# Antibody variants against an Alistipes DUF6984 protein

The target is a DUF6984 domain-containing protein from Alistipes.

Target sequence: MLDEYKKNIRKPNPEELRLIKFLVQKASLNMSEGWERSLTVSCLNDGGMGSMKLYMSLPPKEIISTIFVSECSFKDSDGIDVLASLYLDQDHEICEVDIWKADFSPLIRISSDISL

Starting Fv, heavy chain (HC) and light chain (LC), each numbered sequentially: VH: EVQLVESGGGLVQPGGSLRLSCAASGFIVSKNFMNWVRQAPGKGLEWVGEITIEILSHTTHYAESVKGRFTISRDDSKNSLYLQMNSLKTEDTAVYYCARLRDLGYSDLYHGSYGNPWGQGTTVTVSS VL: DIVMTQTPLSLSVTPGQPASISCKSSQSLLVGIGFTRLNWVLQKPGQSPQRLIYEVSNRDSGVPDRFSGSGSGTDFTLKISRVEAEDVGVYYCMQDTKGITFGQGTKLEIK

Predicted starting complex, target first:
Amino acid sequence: MLDEYKKNIRKPNPEELRLIKFLVQKASLNMSEGWERSLTVSCLNDGGMGSMKLYMSLPPKEIISTIFVSECSFKDSDGIDVLASLYLDQDHEICEVDIWKADFSPLIRISSDISL
Amino acid sequence: EVQLVESGGGLVQPGGSLRLSCAASGFIVSKNFMNWVRQAPGKGLEWVGEITIEILSHTTHYAESVKGRFTISRDDSKNSLYLQMNSLKTEDTAVYYCARLRDLGYSDLYHGSYGNPWGQGTTVTVSS
Amino acid sequence: DIVMTQTPLSLSVTPGQPASISCKSSQSLLVGIGFTRLNWVLQKPGQSPQRLIYEVSNRDSGVPDRFSGSGSGTDFTLKISRVEAEDVGVYYCMQDTKGITFGQGTKLEIK
């Protein structure tokens, strides 16, 4: 338990929340009303590309298995393609967004122009 | 169970053409970059080319030795990958593999889940 | 093109003894911040290749812990702490930064 509050768990910023909501909507997930208020995130150590764990409740549960449910793409401010993918855990709760920038450089921003 | 099965190999004369197929089962080809790799008799592995995914416009990249002669394509509805080989040369004689070689920086959980499957290979012989 | 150079090209090892294979790239394989795109692939006799190690040091699922990878930048090493008979085959280093390039291979044999 002591190690849990050493994790950088926080509320998503507005750009992150917009991306997560987009991916949830694209996956047609059945989310409870106001689910965003319970959502927290932590950044993955992915070289600044922006991948994150998602937590719908704390303390974080053990993830046993994951399933891909939706993806989208956008161009970063430097013109490099970015792919974002949403995953559910074994209990069908959202648990991770993976962000891959094609040159592996740090993500500059999450674009408002997201492609299906 | 993840499997890749190549087919379409055979004997062909220099200057001829051949089309290889790779059928996948147990994983979704459409979500993965896919590759062709070849191995000439008694030689090492040589990358042939890569095709990306639909959301990245199915962009392709080729080794210089085959550029302009070989074309990679995919049919995601059939979970399949193809290699069109034109203007074949004797140095194209090899076993041809399809494979998933590139991890896209997904989470640790996903990085280990797909593995790095290779097919069993199909033999192309280019001789007079 | 990034050239991958392996040494030695052939290795004969008594069972139970360690083995070490070197791979040097003509350019740094570091991309972004903290990603080093170096892999190790094994082709056993009569079989298709299989990946052993990705991102320099991470073992793929099912790969015994006697295999370990290390290195950075342009210099990489695969070590087998105790060679077993099933380890025979050809080992390739492979980079996937820009295109994909294999080393020439190192044939491991039991003596």
């Amino acid at each position: 338990m002591l190690d849990e509050y050493k994790k950088n768990i926080r509320k998503p910023n507005p750009e992150e929340l917009r991306l997560i909501k987009f991916l949830v909507q694209k996956a047609s997930l059945n989310m409870s009303e106001g689910w965003e208020r319970s959502l927290t995130v932590s950044c993955l150590n992915d070289g600044g590309m922006g991948s994150m764990k998602l937590y719908m409740s704390l303390p974080p549960k053990e993830i046993i298995s994951t399933i891909f449910v939706s993806e989208c793409s956008f161009k970063d401010s430097d013109g490099i393609d970015v792919l974002a993918s949403l995953y559910l855990d074994q209990d069908h709760e959202i648990c991770e967004v993976d962000i891959w920038k094609a040159d592996f450089s740090p993500l500059i921003r999450i674009s408002s122009d997201i492609s299906l | 169970e993840v499997q890749l099965v190549e087919s379409g190999g055979g004997l062909v004369q220099p200057g001829g053409s051949l089309r290889l197929s790779c059928a996948a089962s147990g994983f979704i080809v459409s979500k993965n970059f896919m590759n062709w790799v070849r191995q000439a008799p008694g030689k090492g592995l040589e990358w042939v080319g890569e095709i990306t995914i639909e959301i990245l416009s199915h962009t392709t990249h080729y080794a210089e030795s085959v550029k302009g002669r070989f074309t990679i394509s995919r049919d995601d509805s059939k979970n399949s990958l193809y290699l069109q080989m034109n203007s074949l040369k004797t140095e194209d004689t090899a076993v041809y593999y399809c494979a998933r070689l590139r991890d896209l920086g997904y989470s640790d959980l996903y990085h280990g889940s797909y593995g790095n499957p290779w097919g069993q290979g199909t033999t192309v012989t280019v001789s007079s | 093109d990034i050239v991958m150079t392996q040494t030695p090209l052939s290795l004969s090892v008594t069972p139970g003894q360690p083995a070490s294979i070197s791979c040097k790239s003509s350019q740094s394989l570091l991309v972004g911040i903290g990603f080093t795109r170096l892999n190790w692939v094994l082709q056993k006799p009569g079989q298709s290749p299989q990946r052993l190690i990705y991102e320099v040091s991470n073992r793929d699922s099912g790969v015994p812990d006697r295999f370990s990878g290390s290195g950075s930048g342009t210099d990489f090493t695969l070590k087998i702490s105790r060679v077993e008979a099933e380890d025979v085959g050809v080992y390739y280093c492979m980079q996937d930064t820009k295109g994909i390039t294999f080393g020439q291979g190192t044939k491991l044999e039991i003596k």

All structures and outcomes here are computed predictions, untested by experiment.

## CDR-H3 and CDR-L1

The first design combines HC L104F and HC Y106F. The leucine lies against target W100 and makes a backbone hydrogen bond to it, while the tyrosine rests on target D98. In this variant, the predicted hold on the target is weaker, so the starting design remains the current lead. No reliable pose emerges. Extra bulk or the missing hydroxyl could be responsible, but the mutations cannot be separated.

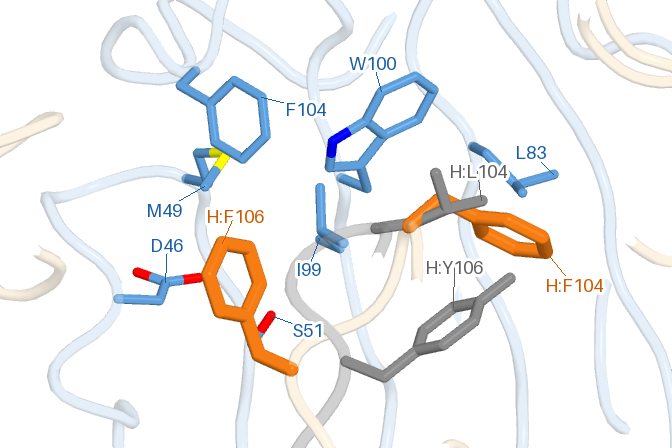
HC L104F and Y106F, with old side chains gray, new ones orange, and target residues, including D46, W100 and F104, blue. In every panel, a dashed line is a polar contact in that particular model; some don't hold up in repeat predictions, and the text doesn't count them.

Next come HC Y110N, at a residue with no stable target contact, and LC R37K, at one that leans on target F104. Predicted binding holds about level, and the current lead stays. The asparagine also finds no steady partner, and lysine still reaches target F104, suggesting that either long, basic side chain can lie against that ring.

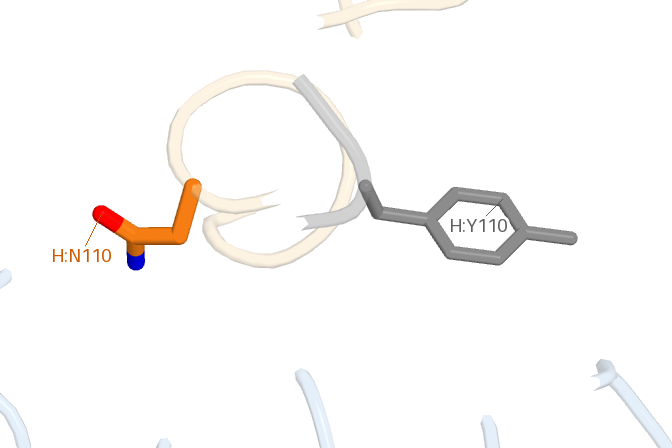
HC Y110N, with the old binder laid onto the new pose and no target residue close enough to draw.

HC L104G removes the side chain that meets target W100. With it, the binder is predicted to hold the target far less firmly, and leucine is retained. The complex cannot be placed with confidence. Glycine probably gives up nonpolar contact with the indole and may also loosen the loop.

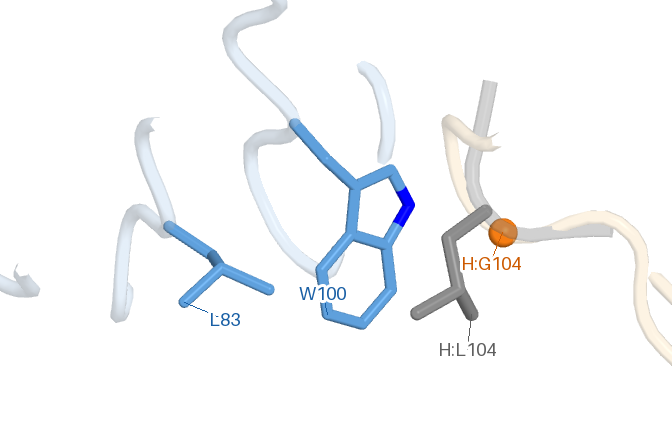
HC L104G laid onto the earlier pose, beside target L83 and W100.

LC G32M adds a long side chain where glycine only grazes target D103, F104 and S105. In this variant, the modelled hold is far weaker, so glycine stays. There is no dependable pose to inspect, but methionine may lack room, or the loop may need a backbone conformation that favors glycine.

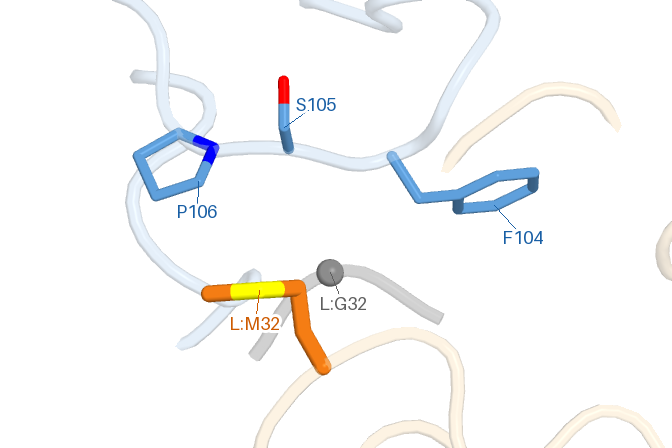
LC G32M laid onto the earlier pose, beside target F104, S105 and P106.

## The target's strands and its F104 loop

HC K31R replaces a CDR-H1 lysine that lies against target F68 and forms a salt bridge with target E71. Predicted binding improves, and this becomes the current lead. Arginine keeps the F68 contact, though the salt bridge is not evident in this model. Nearby, HC I53 gains contact with target L83 and HC I55 a backbone hydrogen bond to target S73, while HC L56 leaves target W100. The benefit may therefore come partly from how CDR-H2 settles on the strands.

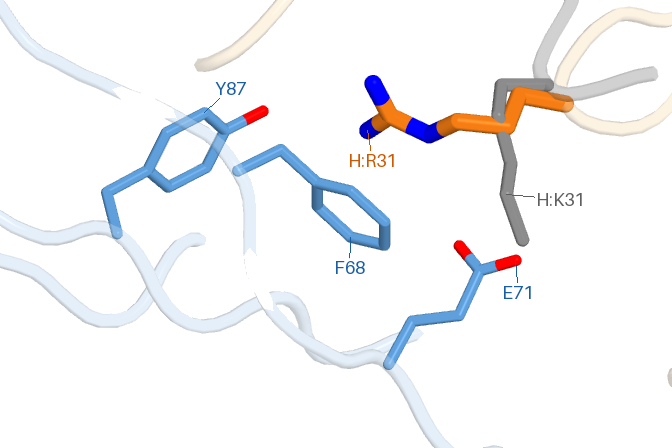
HC K31R with target F68, E71 and Y87.

LC V31M lengthens a side chain that touches target F104. With it, the binder is expected to grip less firmly, and the mutation is dropped. Methionine still meets that ring, but HC I55 loses its hydrogen bond to target S73 and HC Y106 its contact with target D98. A change in the light chain seems to disturb the seating of the heavy chain.

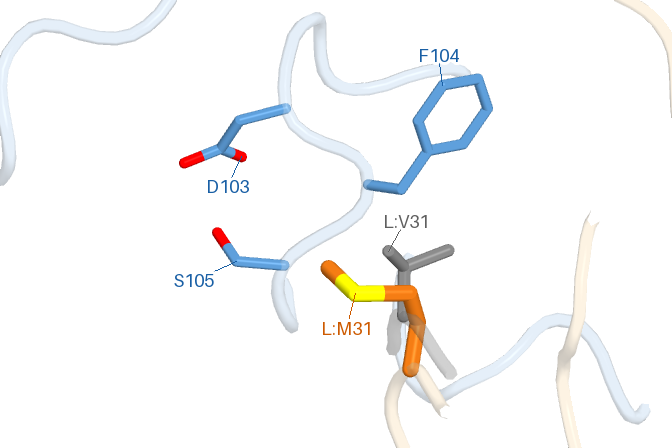
LC V31M near target D103, F104 and S105, with the old binder laid onto the new pose.

HC I55L alters a CDR-H2 residue nestled against target E71, C72, S73 and L116. In this variant, the predicted hold is stronger, and it becomes the current lead, with HC K31R carried along. Leucine keeps the backbone hydrogen bond to target S73 but trades packing there for target L83. Moving the side-chain branch outward probably gives a better fit to that nonpolar neighbor.

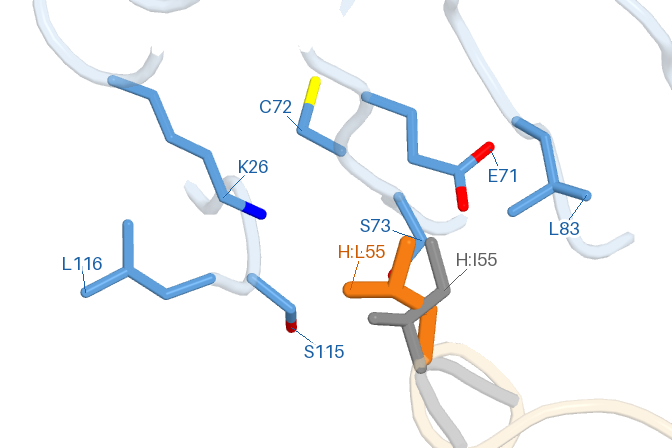
HC I55L among target E71, C72, S73, L83 and L116.

LC V31Y and LC F35V come together. The valine touches target F104, and the phenylalanine spans target D46, G47, M49 and F104. Computed binding worsens sharply, and neither is kept. Tyrosine maintains the F104 contact, but the new valine reaches only target D46, and LC I33 loses target P106. Loss of the broad aromatic surface is a plausible cause, although the tyrosine may contribute.

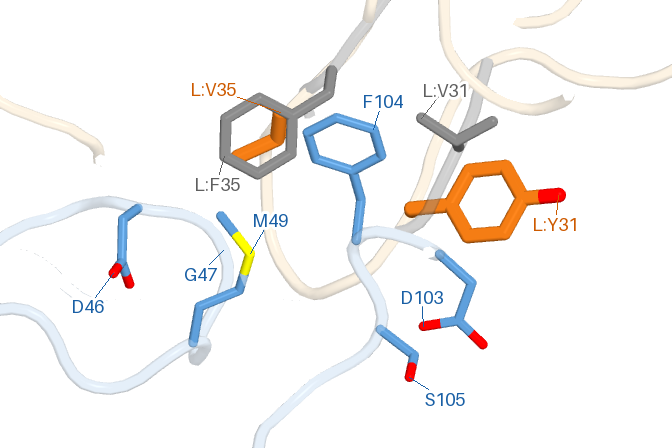
LC V31Y and F35V with target D46, G47, M49 and F104.

## The CDR-H3 flank, CDR-H2 and CDR-L1

HC H111Y changes a residue with no persistent target contact, while LC V31N replaces the valine on target F104. With both, the binder holds less firmly in the prediction, and the current lead stands. The tyrosine hydrogen-bonds to target K53 and touches target I63, I64 and T66, and the asparagine stays on F104. The pose shifts, adding other heavy-chain contacts but separating LC I33 from target P106 and LC F35 from target G47 and F104. The gains apparently fail to offset the disruption of CDR-L1.

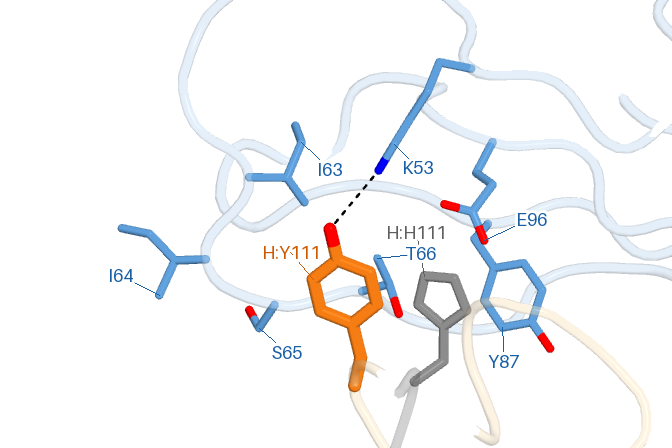
HC H111Y with target K53, I63, I64 and T66.

HC L55E puts a charge where leucine meets target E71, C72, L83 and L116, and LC V31Y again enlarges the valine beside target F104. In this variant, the predicted hold is far weaker, and both are discarded. No trustworthy pose results. A carboxylate would probably be uncomfortable among leucines and beside another glutamate, but its effect is not isolated.

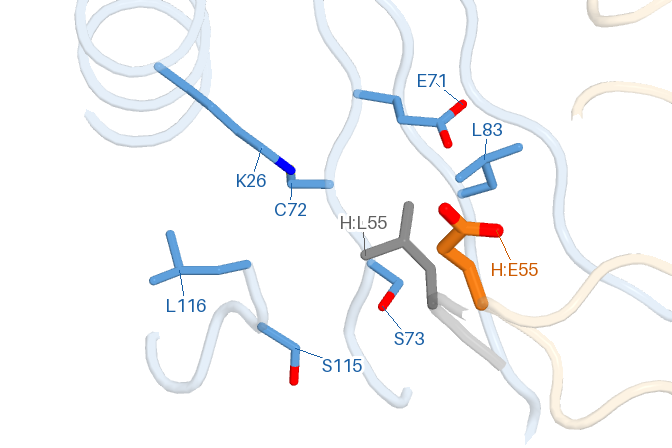
HC L55E with target E71, C72, L83 and L116.

HC L109A trims a CDR-H3 residue that has no steady partner on the target. Modelled binding is essentially unchanged, so the current lead keeps leucine. Alanine sits against target T66, Y87 and E96, with a backbone hydrogen bond to E96. The smaller residue may let the loop approach, though the contacts do not explain why no benefit follows.

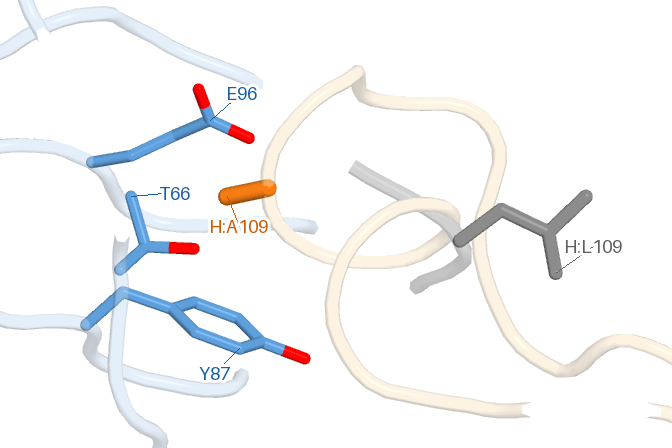
HC L109A near target T66, Y87 and E96, with the old binder laid onto the new pose.

## CDR-H1, CDR-H2 and the light-chain loops

HC V29F in CDR-H1 and LC G99N in CDR-L3 both change residues without sustained target contact. With them, the binder is predicted to hold more firmly, and both join the current lead. Neither new residue engages the target steadily, but HC R31 gains a hydrogen bond to target S85. An indirect effect on loop shape is plausible, and neither mutation can be credited alone.

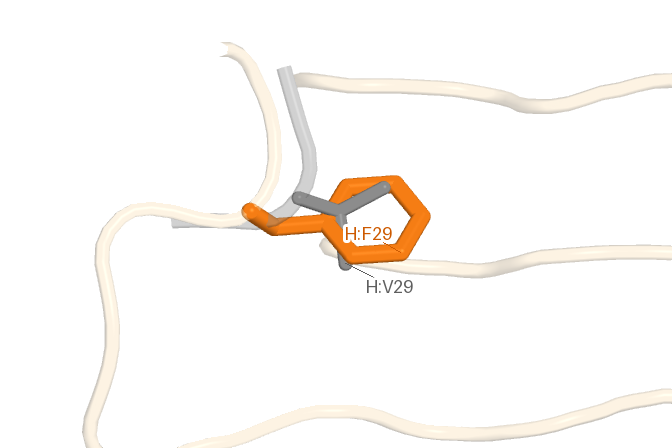
HC V29F, with no target residue close enough to draw.

HC R31L is paired with HC I53F. The arginine now lies on target F68, forms a salt bridge with E71 and hydrogen-bonds to S85 and Y87, while the isoleucine touches target L83. In this variant, the computed hold is far weaker, and the current lead stays. Leucine still touches target F68 and E71, and phenylalanine target L83, but arginine's polar bonds are gone. The pose shifts, breaking the backbone hydrogen bonds from HC L55 to target S73 and HC S107 to target D98. Lost polar anchoring, crowding by the ring, or both could explain it.

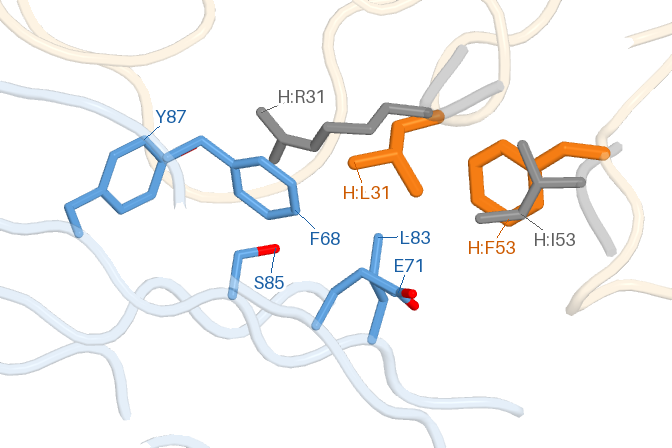
HC R31L and I53F with target F68, E71, L83, S85 and Y87.

LC I33D replaces an isoleucine resting on target G47 and P106. Predicted binding worsens greatly, and isoleucine is retained. In a shifted pose, aspartate lies against target D46 and M49, LC F35 loses D46, and the hydrogen bonds from HC R31 to target S85 and HC S107 to target D98 disappear. Lost nonpolar packing and repulsion from target D46 are likely contributors.

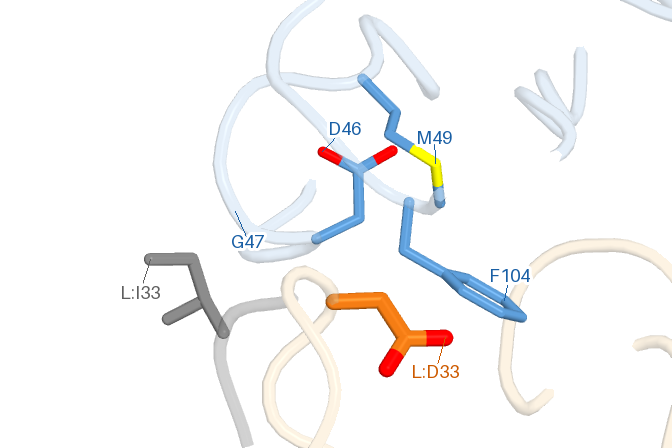
LC I33D near target D46, G47, M49 and F104, with the old binder laid onto the new pose.

## The interface as a whole

The best design overall carries HC V29F, HC K31R, HC I55L and LC G99N. Its predicted binding is far better than the start's, and its interface is modelled with confidence.

Final sequence: VH: EVQLVESGGGLVQPGGSLRLSCAASGFIFSRNFMNWVRQAPGKGLEWVGEITIELLSHTTHYAESVKGRFTISRDDSKNSLYLQMNSLKTEDTAVYYCARLRDLGYSDLYHGSYGNPWGQGTTVTVSS VL: DIVMTQTPLSLSVTPGQPASISCKSSQSLLVGIGFTRLNWVLQKPGQSPQRLIYEVSNRDSGVPDRFSGSGSGTDFTLKISRVEAEDVGVYYCMQDTKNITFGQGTKLEIK

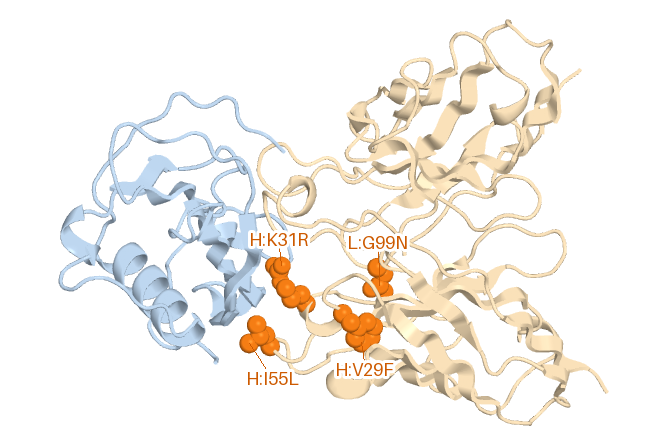
The final complex, with the target pale blue, the binder pale orange, and side chains that differ from the start as orange spheres.

Along the target's strands, the predictions favor arginine at HC 31, combining packing on target F68 with polar bonds to E71, S85 and Y87. Aliphatic HC I53, L55 and L56 gather around target L83, with leucine preferred to isoleucine at HC 55. HC F33 and L104 cover target W100, while HC Y106 and S107 engage target D98 through packing and hydrogen bonds, respectively.

On the target's loops, they favor a largely nonpolar CDR-L1 face: compact LC V31, tiny LC G32, aliphatic LC I33 and probably an aromatic at LC 35, with arginine or lysine at LC 37. They argue against glycine at HC 104, bulk at LC 31 or 32, and acidic residues at LC 33 and probably HC 55. Extra contacts along the CDR-H3 flank bring no predicted gain in these designs, so keeping both chains seated appears to matter more than widening the interface.